The target is a PilZ domain protein from Clostridium: MLKNIYKKGQYIYITPEKRHGERASFNLDIHYPRINDESLYEKYKSNKALMKGINISSTGISLLSKVPVKLGDFISFSMRIGNYPSFWCLCEAKWINHMNEHYLVGCEFFSLTMEQINIIKDYVKKSIQIPISDG

The starting binder is a nanobody: QVQLQESGGGLVQPGGSLRLSCAASGRTSSFSLRSWFRQAPGKEREFVAVAIWATGSSFYADSVQGRFTVSRDDAKNTVYLQMNSLKPEDTAVYYCAIIRVGPYGASYDYWGQGTQVTVSS

Folding the sequences together gives this model.
Amino acid sequence: MLKNIYKKGQYIYITPEKRHGERASFNLDIHYPRINDESLYEKYKSNKALMKGINISSTGISLLSKVPVKLGDFISFSMRIGNYPSFWCLCEAKWINHMNEHYLVGCEFFSLTMEQINIIKDYVKKSIQIPISDG
Amino acid sequence: QVQLQESGGGLVQPGGSLRLSCAASGRTSSFSLRSWFRQAPGKEREFVAVAIWATGSSFYADSVQGRFTVSRDDAKNTVYLQMNSLKPEDTAVYYCAIIRVGPYGASYDYWGQGTQVTVSS
């Protein structure tokens, strides 16, 4: 039985994306995240990404992480969306699931500017537009 | 409701290669992960690889990094695990799983039946 990823009787239910949780798949490699303002470079001296984006909305981001994250941790990293200039992003871990030595982390953004929110909203809107052309 | 079917397991000599397939039937979310796990006799099931379906981005367990590769065929709703440079310690039953990730959590409710991989000299 997979104890680190799924516990029988302990369900984390994923609902379909709603109007407040509209989200899109998001490709981001994060090489230099900070957790609670602490650099991880000394501990994880790797040329590979330590975290990868899964999906994003205007309120949050889901991450796949090689490094341990605890509920309530603050994660900061350089966000890059399309061709917009990158910006430092701060978020708080709101849910966590283990995958052995990997972590699925759901985060809420903290203190984004309106411009940053609009960049994310624009990305999401363009990414979830799927033409229905059956005829 | 999603059903998963693994295939491609078998017997191979050390240093050899195998490609596992995991075909999903039913609707899957673009936010889903495709993951491979394995379980050797007498051991706990362990993570092997995971891919983010929509982007193809992936992580691997350290023990297989550089030897195993996950890929996908969107049209067939199928994920593959290419296993190269196989070692006896890779012997296990390999399982695929779909993990759905949303704003409020992840769901691990979809697992395949497993396919046996045996690496013997």
């Amino acid at each position: 039985m997979l104890k680190n990823i799924y516990k029988k009787g302990q369900y984390i239910y994923i609902t379909p994306e709603k109007r407040h949780g509209e989200r899109a798949s998001f490709n981001l490699d994060i090489h230099y995240p900070r957790i609670n303002d602490e650099s991880l470079y000394e501990k994880y001296k790797s040329n590979k990404a330590l975290m990868k984006g899964i999906n994003i909305s205007s309120t949050g981001i889901s991450l796949l992480s090689k490094v341990p994250v605890k509920l309530g941790d603050f994660i900061s990293f350089s966000m890059r969306i399309g061709n917009y200039p990158s910006f430092w992003c701060l978020c708080e871990a709101k849910w966590i699931n283990h995958m052995n030595e990997h972590y699925l982390v759901g985060c809420e953004f903290f203190s984004l500017t309106m411009e940053q929110i609009n960049i994310i909203k624009d990305y999401v809107k363009k990414s979830i537009q799927i033409p229905i052309s059956d005829g | 409701q999603v059903q998963l079917q693994e295939s491609g397991g078998g017997l191979v000599q050390p240093g050899g290669s195998l490609r596992l397939s995991c075909a999903a039937s039913g609707r899957t979310s673009s936010f889903s992960l495709r993951s491979w796990f394995r379980q050797a006799p007498g051991k706990e099931r362990e993570f092997v690889a995971v891919a983010i379906w929509a982007t193809g981005s992936s992580f691997y367990a350290d023990s297989v990094q550089g030897r195993f590769t996950v890929s996908r065929d969107d049209a067939k709703n199928t994920v593959y695990l290419q296993m190269n440079s196989l070692k006896p310690e890779d012997t296990a039953v390999y399982y695929c799983a779909i993990i759905r990730v949303g704003p409020y959590g992840a769901s691990y409710d979809y697992w395949g039946q497993g396919t046996q991989v045996t690496v013997s000299s």

Both chains are numbered sequentially, with no antibody numbering scheme. The site lies mostly on the target's strands and neighbouring loops. Nanobody CDR1 reaches target Arg23 to Ser25, CDR2 lies over Met51, Lys52, Leu64 and His102, CDR3 meets Ile54, Asn55, Trp95 and Asn97, and the framework touches Met99 and Asn100.

All structures and effects here come from computer prediction, and none is measured. Each step mutates the reference, the best design so far, which is initially the starting nanobody. Mutated residues always belong to the nanobody, and the partners they touch to the target.

The first step combines Ser57Met and Phe59Pro in CDR2 with Gly102Leu and Gly105Asn in CDR3. Ser57 rests on Lys52, Phe59 covers Met51, Lys52, Leu64, Ser65, Lys66 and His102, and both glycines graze Trp95. The modelled interaction gets much weaker, with no reliable pose. Proline probably cannot fill the ring's place, though any of the four could contribute.

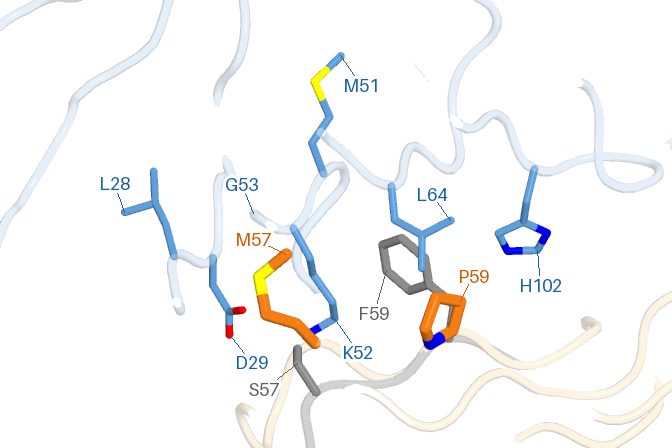
Phe59Pro and Ser57Met, laid onto the reference pose near target Met51, Lys52, Leu64 and His102, with old side chains gray, new ones orange and target residues blue. Throughout, dashed lines are the polar contacts of just the one model drawn; the text follows the consensus of the predictions, so the two can differ.

Next come Ser30Thr, Val101Phe, Gly105Arg and Tyr108Phe. Ser30 makes a backbone hydrogen bond with Ser25, Val101 sits against target Ile54 and Trp95 with a backbone bond to Asn55, Gly105 brushes Trp95, and Tyr108 leans on Asn97. This is a far poorer predicted binder, and its placement is uncertain. Bulky side chains at 101 and 105 may crowd the surface around Trp95.

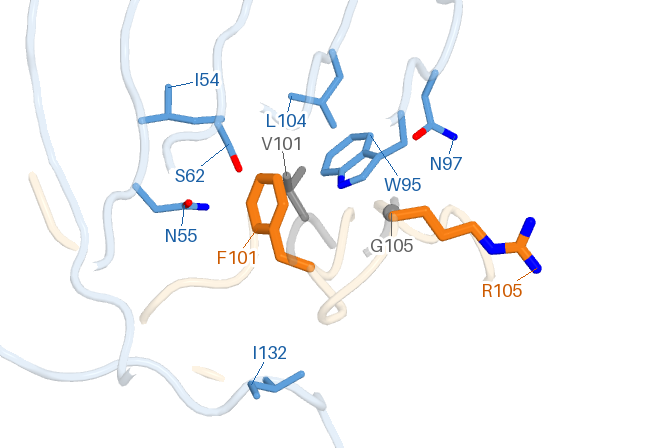
Val101Phe and Gly105Arg beside target Ile54, Asn55 and Trp95.

Ser35Phe enlarges a CDR1 residue that just reaches Met99, while Phe59Leu replaces the ring over Leu64 and His102. The pair is expected to reduce affinity, and no dependable pose emerges. Leucine may cover that broad patch less well, or Phe35 may lack room.

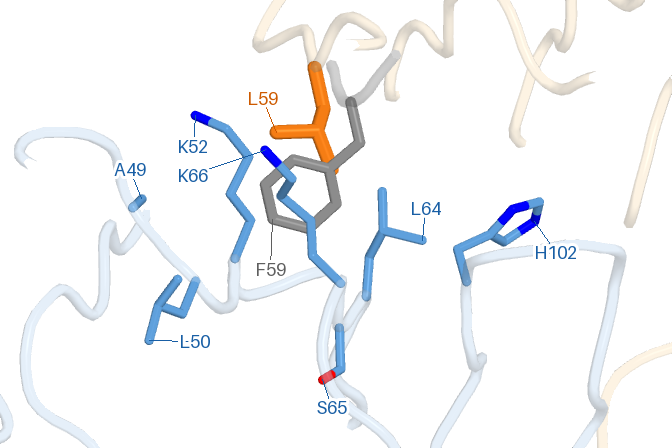
Phe59Leu near target Lys52, Leu64 and His102.

The next step makes Thr28Ile, Phe31Leu, Ser58Thr and Gly102Thr. Thr28 has no steady partner, Phe31 lies on Arg23, Ala24, Ser25 and Asn55, Ser58 skims Lys52, and Gly102 skims Ser62 and Trp95. Predicted binding is about unchanged, so the reference stays. Leu31 keeps Arg23 and Ala24, while the other three touch little or nothing. New contacts from binder Thr55 and Ser57 may offset small losses elsewhere.

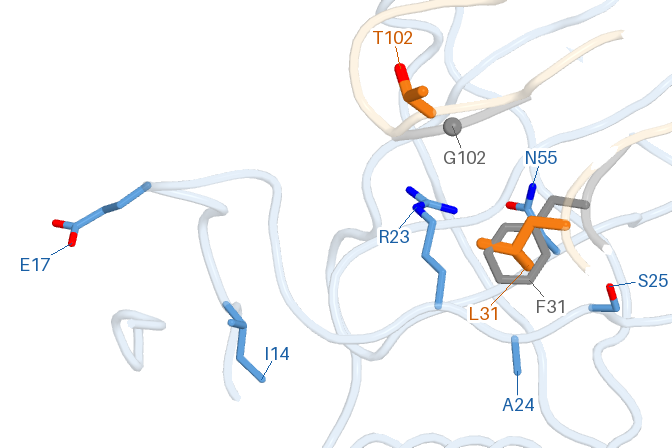
Phe31Leu and Gly102Thr, with target Arg23, Ala24, Ser25 and Asn55.

Phe31Lys changes the same ring, together with Pro103Ala and Tyr104Arg. Pro103 touches Arg23 and bonds to Trp95 through the backbone, and Tyr104 only grazes Trp95. The variant is predicted to bind much worse and has no trustworthy pose. One possible cause is repulsion between Lys31 and target Arg23.

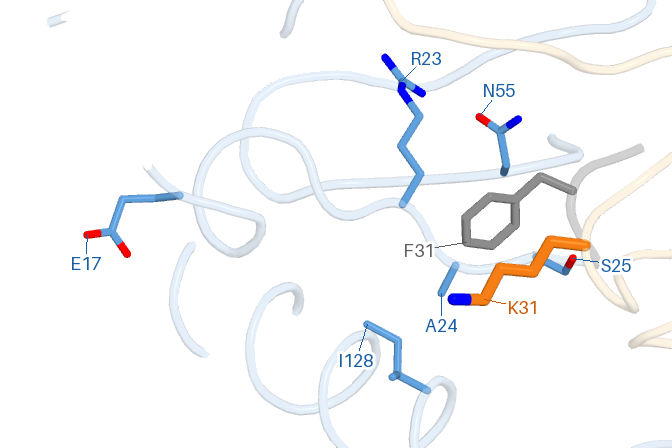
Phe31Lys beside target Glu17, Arg23 and Asn55.

Ser30Arg alters the partner of Ser25, alongside Ile52Leu, Thr55Ser and Ser58Arg in CDR2. Thr55 rests on Asn27, while Ile52 and Ser58 lightly touch Lys52. Expected affinity falls sharply, and the model cannot place the nanobody with confidence. The new arginines may sit badly near target Arg23 and Lys52.

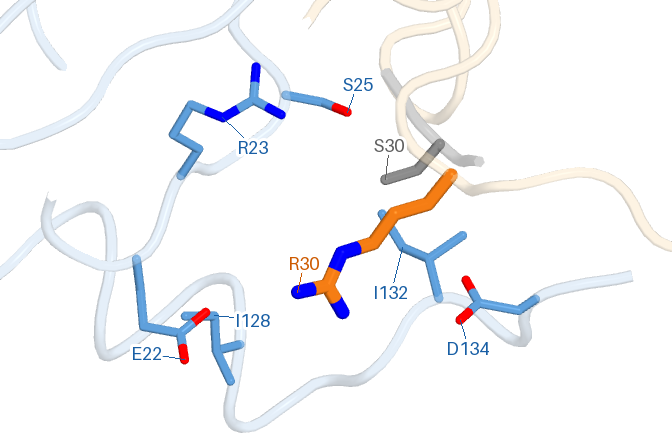
Ser30Arg near target Glu22, Arg23 and Ser25.

Now Phe31Gln joins Pro103Ile, Tyr104Asp and Tyr108Phe. The old residues at 31 and 103 share Arg23, Tyr104 brushes Trp95, and Tyr108 meets Asn97. The modelled interaction holds roughly level, and the mutations are not kept. In a shifted pose, Gln31 makes only faint contact, Ile103 reaches Arg19 and His20, and Phe108 adds Met99. The bond from 103 to Trp95 survives, as suits a main-chain contact.

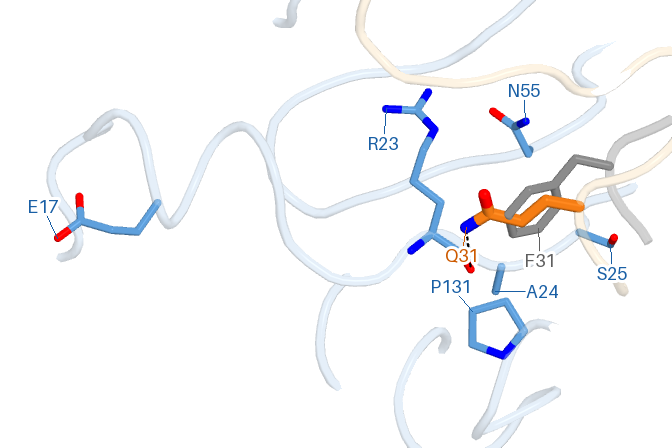
Phe31Gln beside target Arg23, Ala24 and Ser25.

Phe31Thr alone removes the ring lying across Arg23 to Ser25 and Asn55. It makes little difference to predicted affinity and is left behind. Thr31 holds only Ala24, but the pose shifts, bringing binder Thr55 onto Ser25 and Phe26 and binder Asp62 into a salt bridge with Lys66. The ring seems dispensable, perhaps because other contacts compensate.

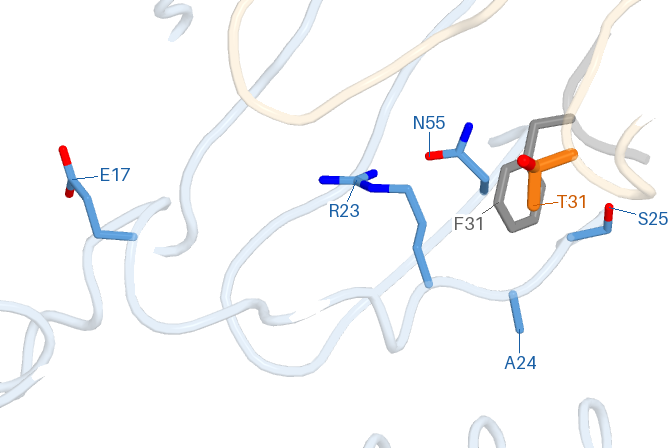
Phe31Thr with target Arg23, Ala24, Ser25 and Asn55.

Ser30Asn, Phe59Tyr and Val101Ala alter the contacts with Ser25, the Leu64 patch and target Ile54, respectively. The result is a much poorer predicted binder without a settled pose. Alanine may leave a gap where valine fits, and the tyrosine hydroxyl may be awkward to bury.

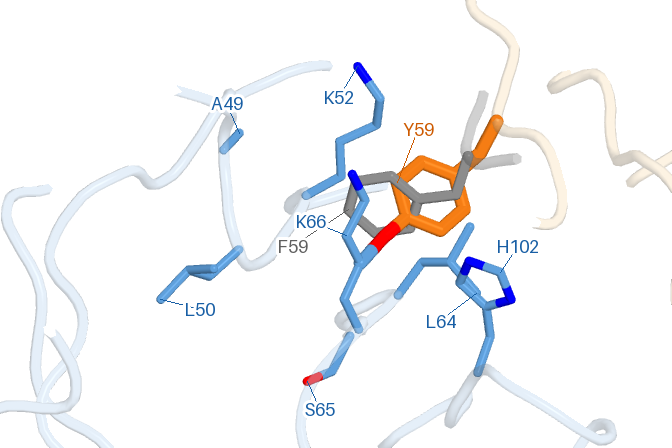
Phe59Tyr near target Lys52, Leu64, Ser65 and His102.

Phe31Asn comes with Tyr104Ser and Ala106Ser. Phe31 covers Arg23 and its neighbours, Tyr104 skims Trp95, and Ala106 skims Trp95, Asn97 and target Leu104. The modelled interaction weakens greatly, leaving no credible pose. The contacts do not explain this, since position 31 tolerates other polar residues and the other two make little contact.

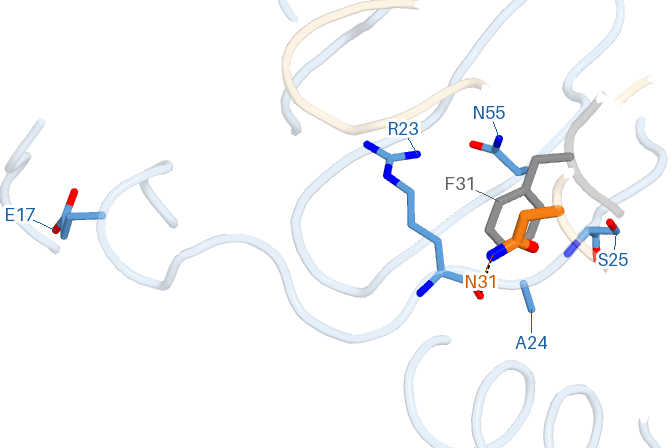
Phe31Asn beside target Arg23, Ala24 and Asn55.

Phe59Tyr returns on the Leu64 patch, now with Pro103Ser and Tyr104Leu, whose old residues lie by Trp95. This design is predicted to bind far worse, again with an uncertain pose. Tyrosine at 59 is common to two such results, which raises suspicion without isolating it.

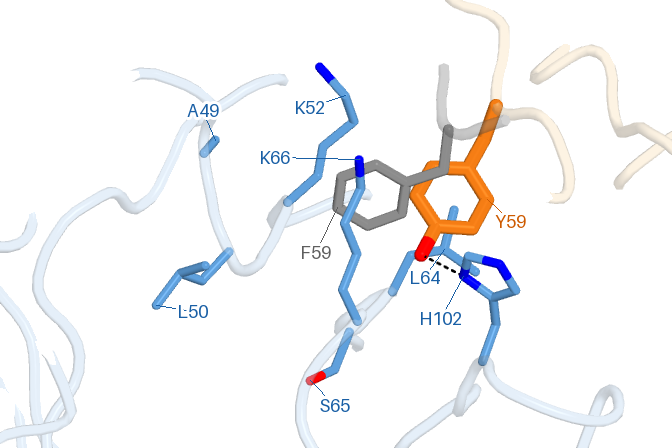
Phe59Tyr among target Lys52, Leu64, Lys66 and His102.

Phe59Trp enlarges the ring on that patch, and Gly102Thr adds a side chain near Ser62 and Trp95. The modelled interaction gets stronger, and this becomes the reference. Trp59 keeps most of the old packing and adds a hydrogen bond to target His102, while Thr102 makes a backbone bond with Trp95. The indole plausibly helps by combining a broad face with a hydrogen bond donor, though the two mutations share the credit.

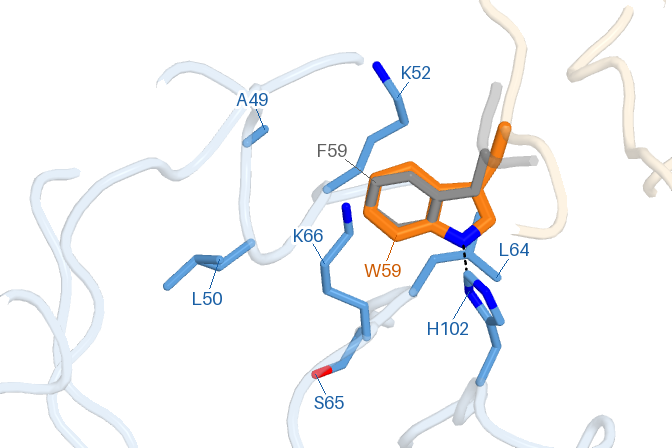
Phe59Trp with target Lys52, Leu64, Ser65 and His102.

On this reference come Ser30Ala, Ser58Tyr, Gly105Arg and Tyr108Gly. Ser30 bonds to Ser25, Ser58 grazes Lys52, Gly105 grazes Trp95, and Tyr108 now hydrogen bonds to Asn97. The set is expected to reduce affinity greatly and gives no reliable pose. Glycine cannot make the tyrosine's side-chain contacts, and arginine may distort the loop at 105.

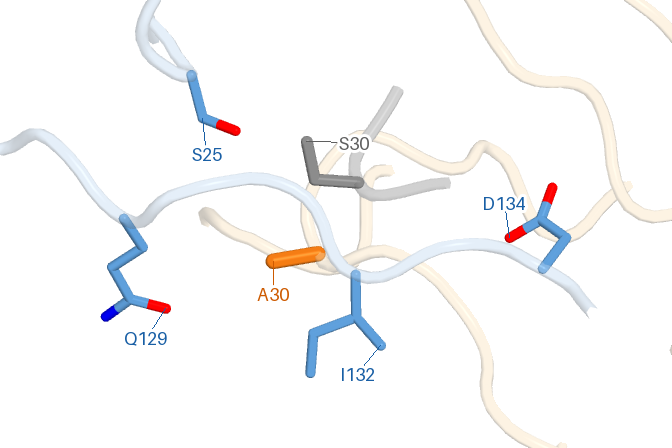
Ser30Ala near target Ser25, Ile132 and Asp134.

Phe31Leu and Tyr104Arg reappear, this time with Ala54Ile in CDR2. In the reference, Phe31 touches Arg23 and Asn55, Ala54 touches Ile132, and Tyr104 touches His20. The variant is a better predicted binder, and all three carry forward. Leu31 spans Arg23 to Ser25, binder Ile54 also meets Ser25, and Arg104 only brushes Trp95. The two aliphatic side chains may fit this strand more snugly, but neither is tested alone.

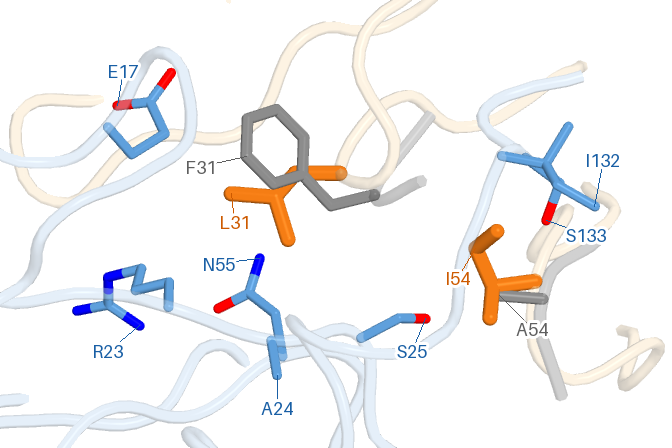
Phe31Leu and Ala54Ile beside target Arg23, Ala24, Ser25 and Ile132.

The next step makes Leu31Asn, Thr55Asn, Trp59Phe and Arg104Tyr. Leu31 and Thr55 together cover Arg23 to Asn27, Trp59 bonds to His102, and Arg104 skims Trp95. Predicted binding is much worse, with no convincing pose. Phenylalanine cannot donate the indole's hydrogen bond, but the starting design docks with Phe59, so the asparagines probably contribute.

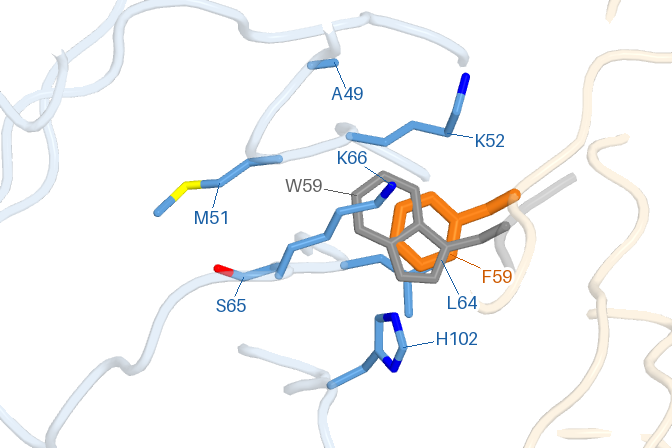
Trp59Phe near target Met51, Lys52, Leu64 and His102.

Pro103Ala now stands alone, replacing the residue that touches Arg23 and bonds to Trp95. It is expected to enhance affinity and joins the reference. Ala103 keeps the backbone bond and moves onto His20, while binder Val101 regains its backbone bond to Asn55. Removing proline's ring may let CDR3 settle better. The earlier setback with Ala103 therefore likely reflects its companion mutations or background.

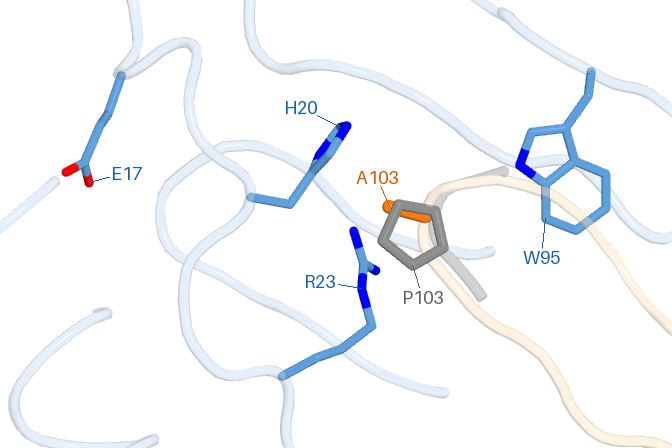
Pro103Ala with target Glu17, His20, Arg23 and Trp95.

Thr28Ile, Ile52Gly, Arg100Lys and Tyr108Asp follow. Thr28 grazes Pro131, Ile52 rests on target Lys52 and Ile54, Arg100 has no steady partner, and Tyr108 bonds to Asn97. The modelled interaction gets stronger, and all four are kept. The pose shifts: Asp108 meets Met1 and Leu2 and bonds to the Leu2 backbone, binder Ile99 reaches Leu2, and Ala103 gains a backbone bond with Glu17. Ile28, Gly52 and Lys100 touch little or nothing. Engaging the target's N-terminus may explain the gain, although Gly52 could also make room for the shift.

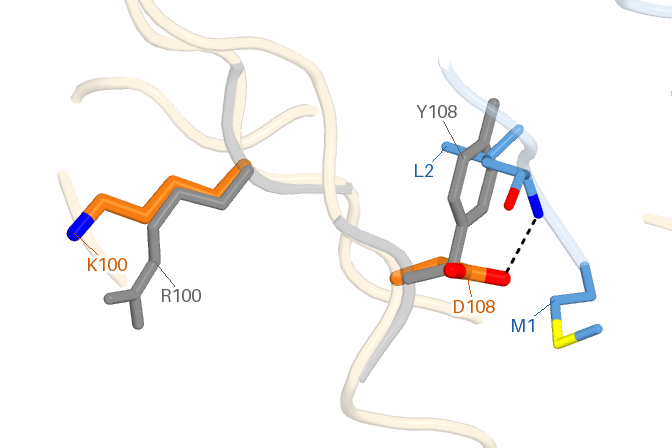
Tyr108Asp and Arg100Lys near target Met1 and Leu2, with the old binder laid onto the new pose.

This design is the overall best, with a confidently modelled interface, and is predicted to bind far better than the start: QVQLQESGGGLVQPGGSLRLSCAASGRISSLSLRSWFRQAPGKEREFVAVAGWITGSSWYADSVQGRFTVSRDDAKNTVYLQMNSLKPEDTAVYYCAIIKVTARGASDDYWGQGTQVTVSS

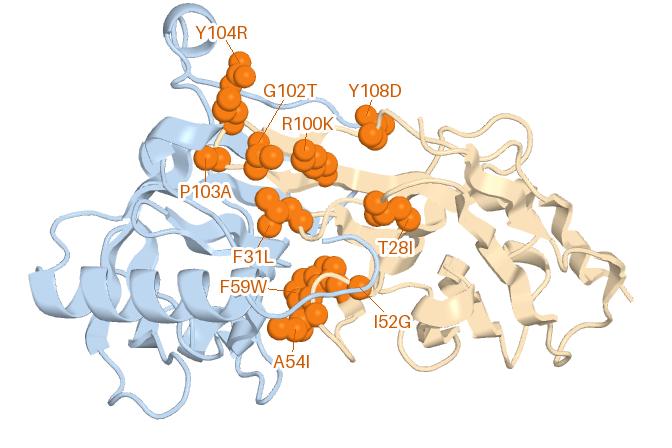
The final complex, with the target pale blue, the binder pale orange and side chains that differ from the start as orange spheres.

For this target, the predictions favor tryptophan at binder 59, covering Met51, Lys52 and Leu64 and bonding to His102. They favor compact hydrophobic residues along the Arg23 to Asn27 strand, with leucine at 31 and isoleucine at 54, although 31 accepts several substitutes. In CDR3 they favor Val101 against target Ile54 and Trp95, threonine at 102 and alanine at 103, in a loop held by backbone bonds to Asn55, Trp95 and Glu17. Arg104 and Ala106 add backbone bonds to Tyr6 and Asn4, and Asp108 engages the N-terminus. Only Ala103's benefit is shown by a single mutation.

The predictions discourage replacing Ser30, Val101 or Gly105, swapping Thr55 for serine or asparagine, placing proline, leucine or tyrosine at 59, and placing lysine or asparagine at 31. Each appears only in combination with other mutations, so these are cautions rather than established causes.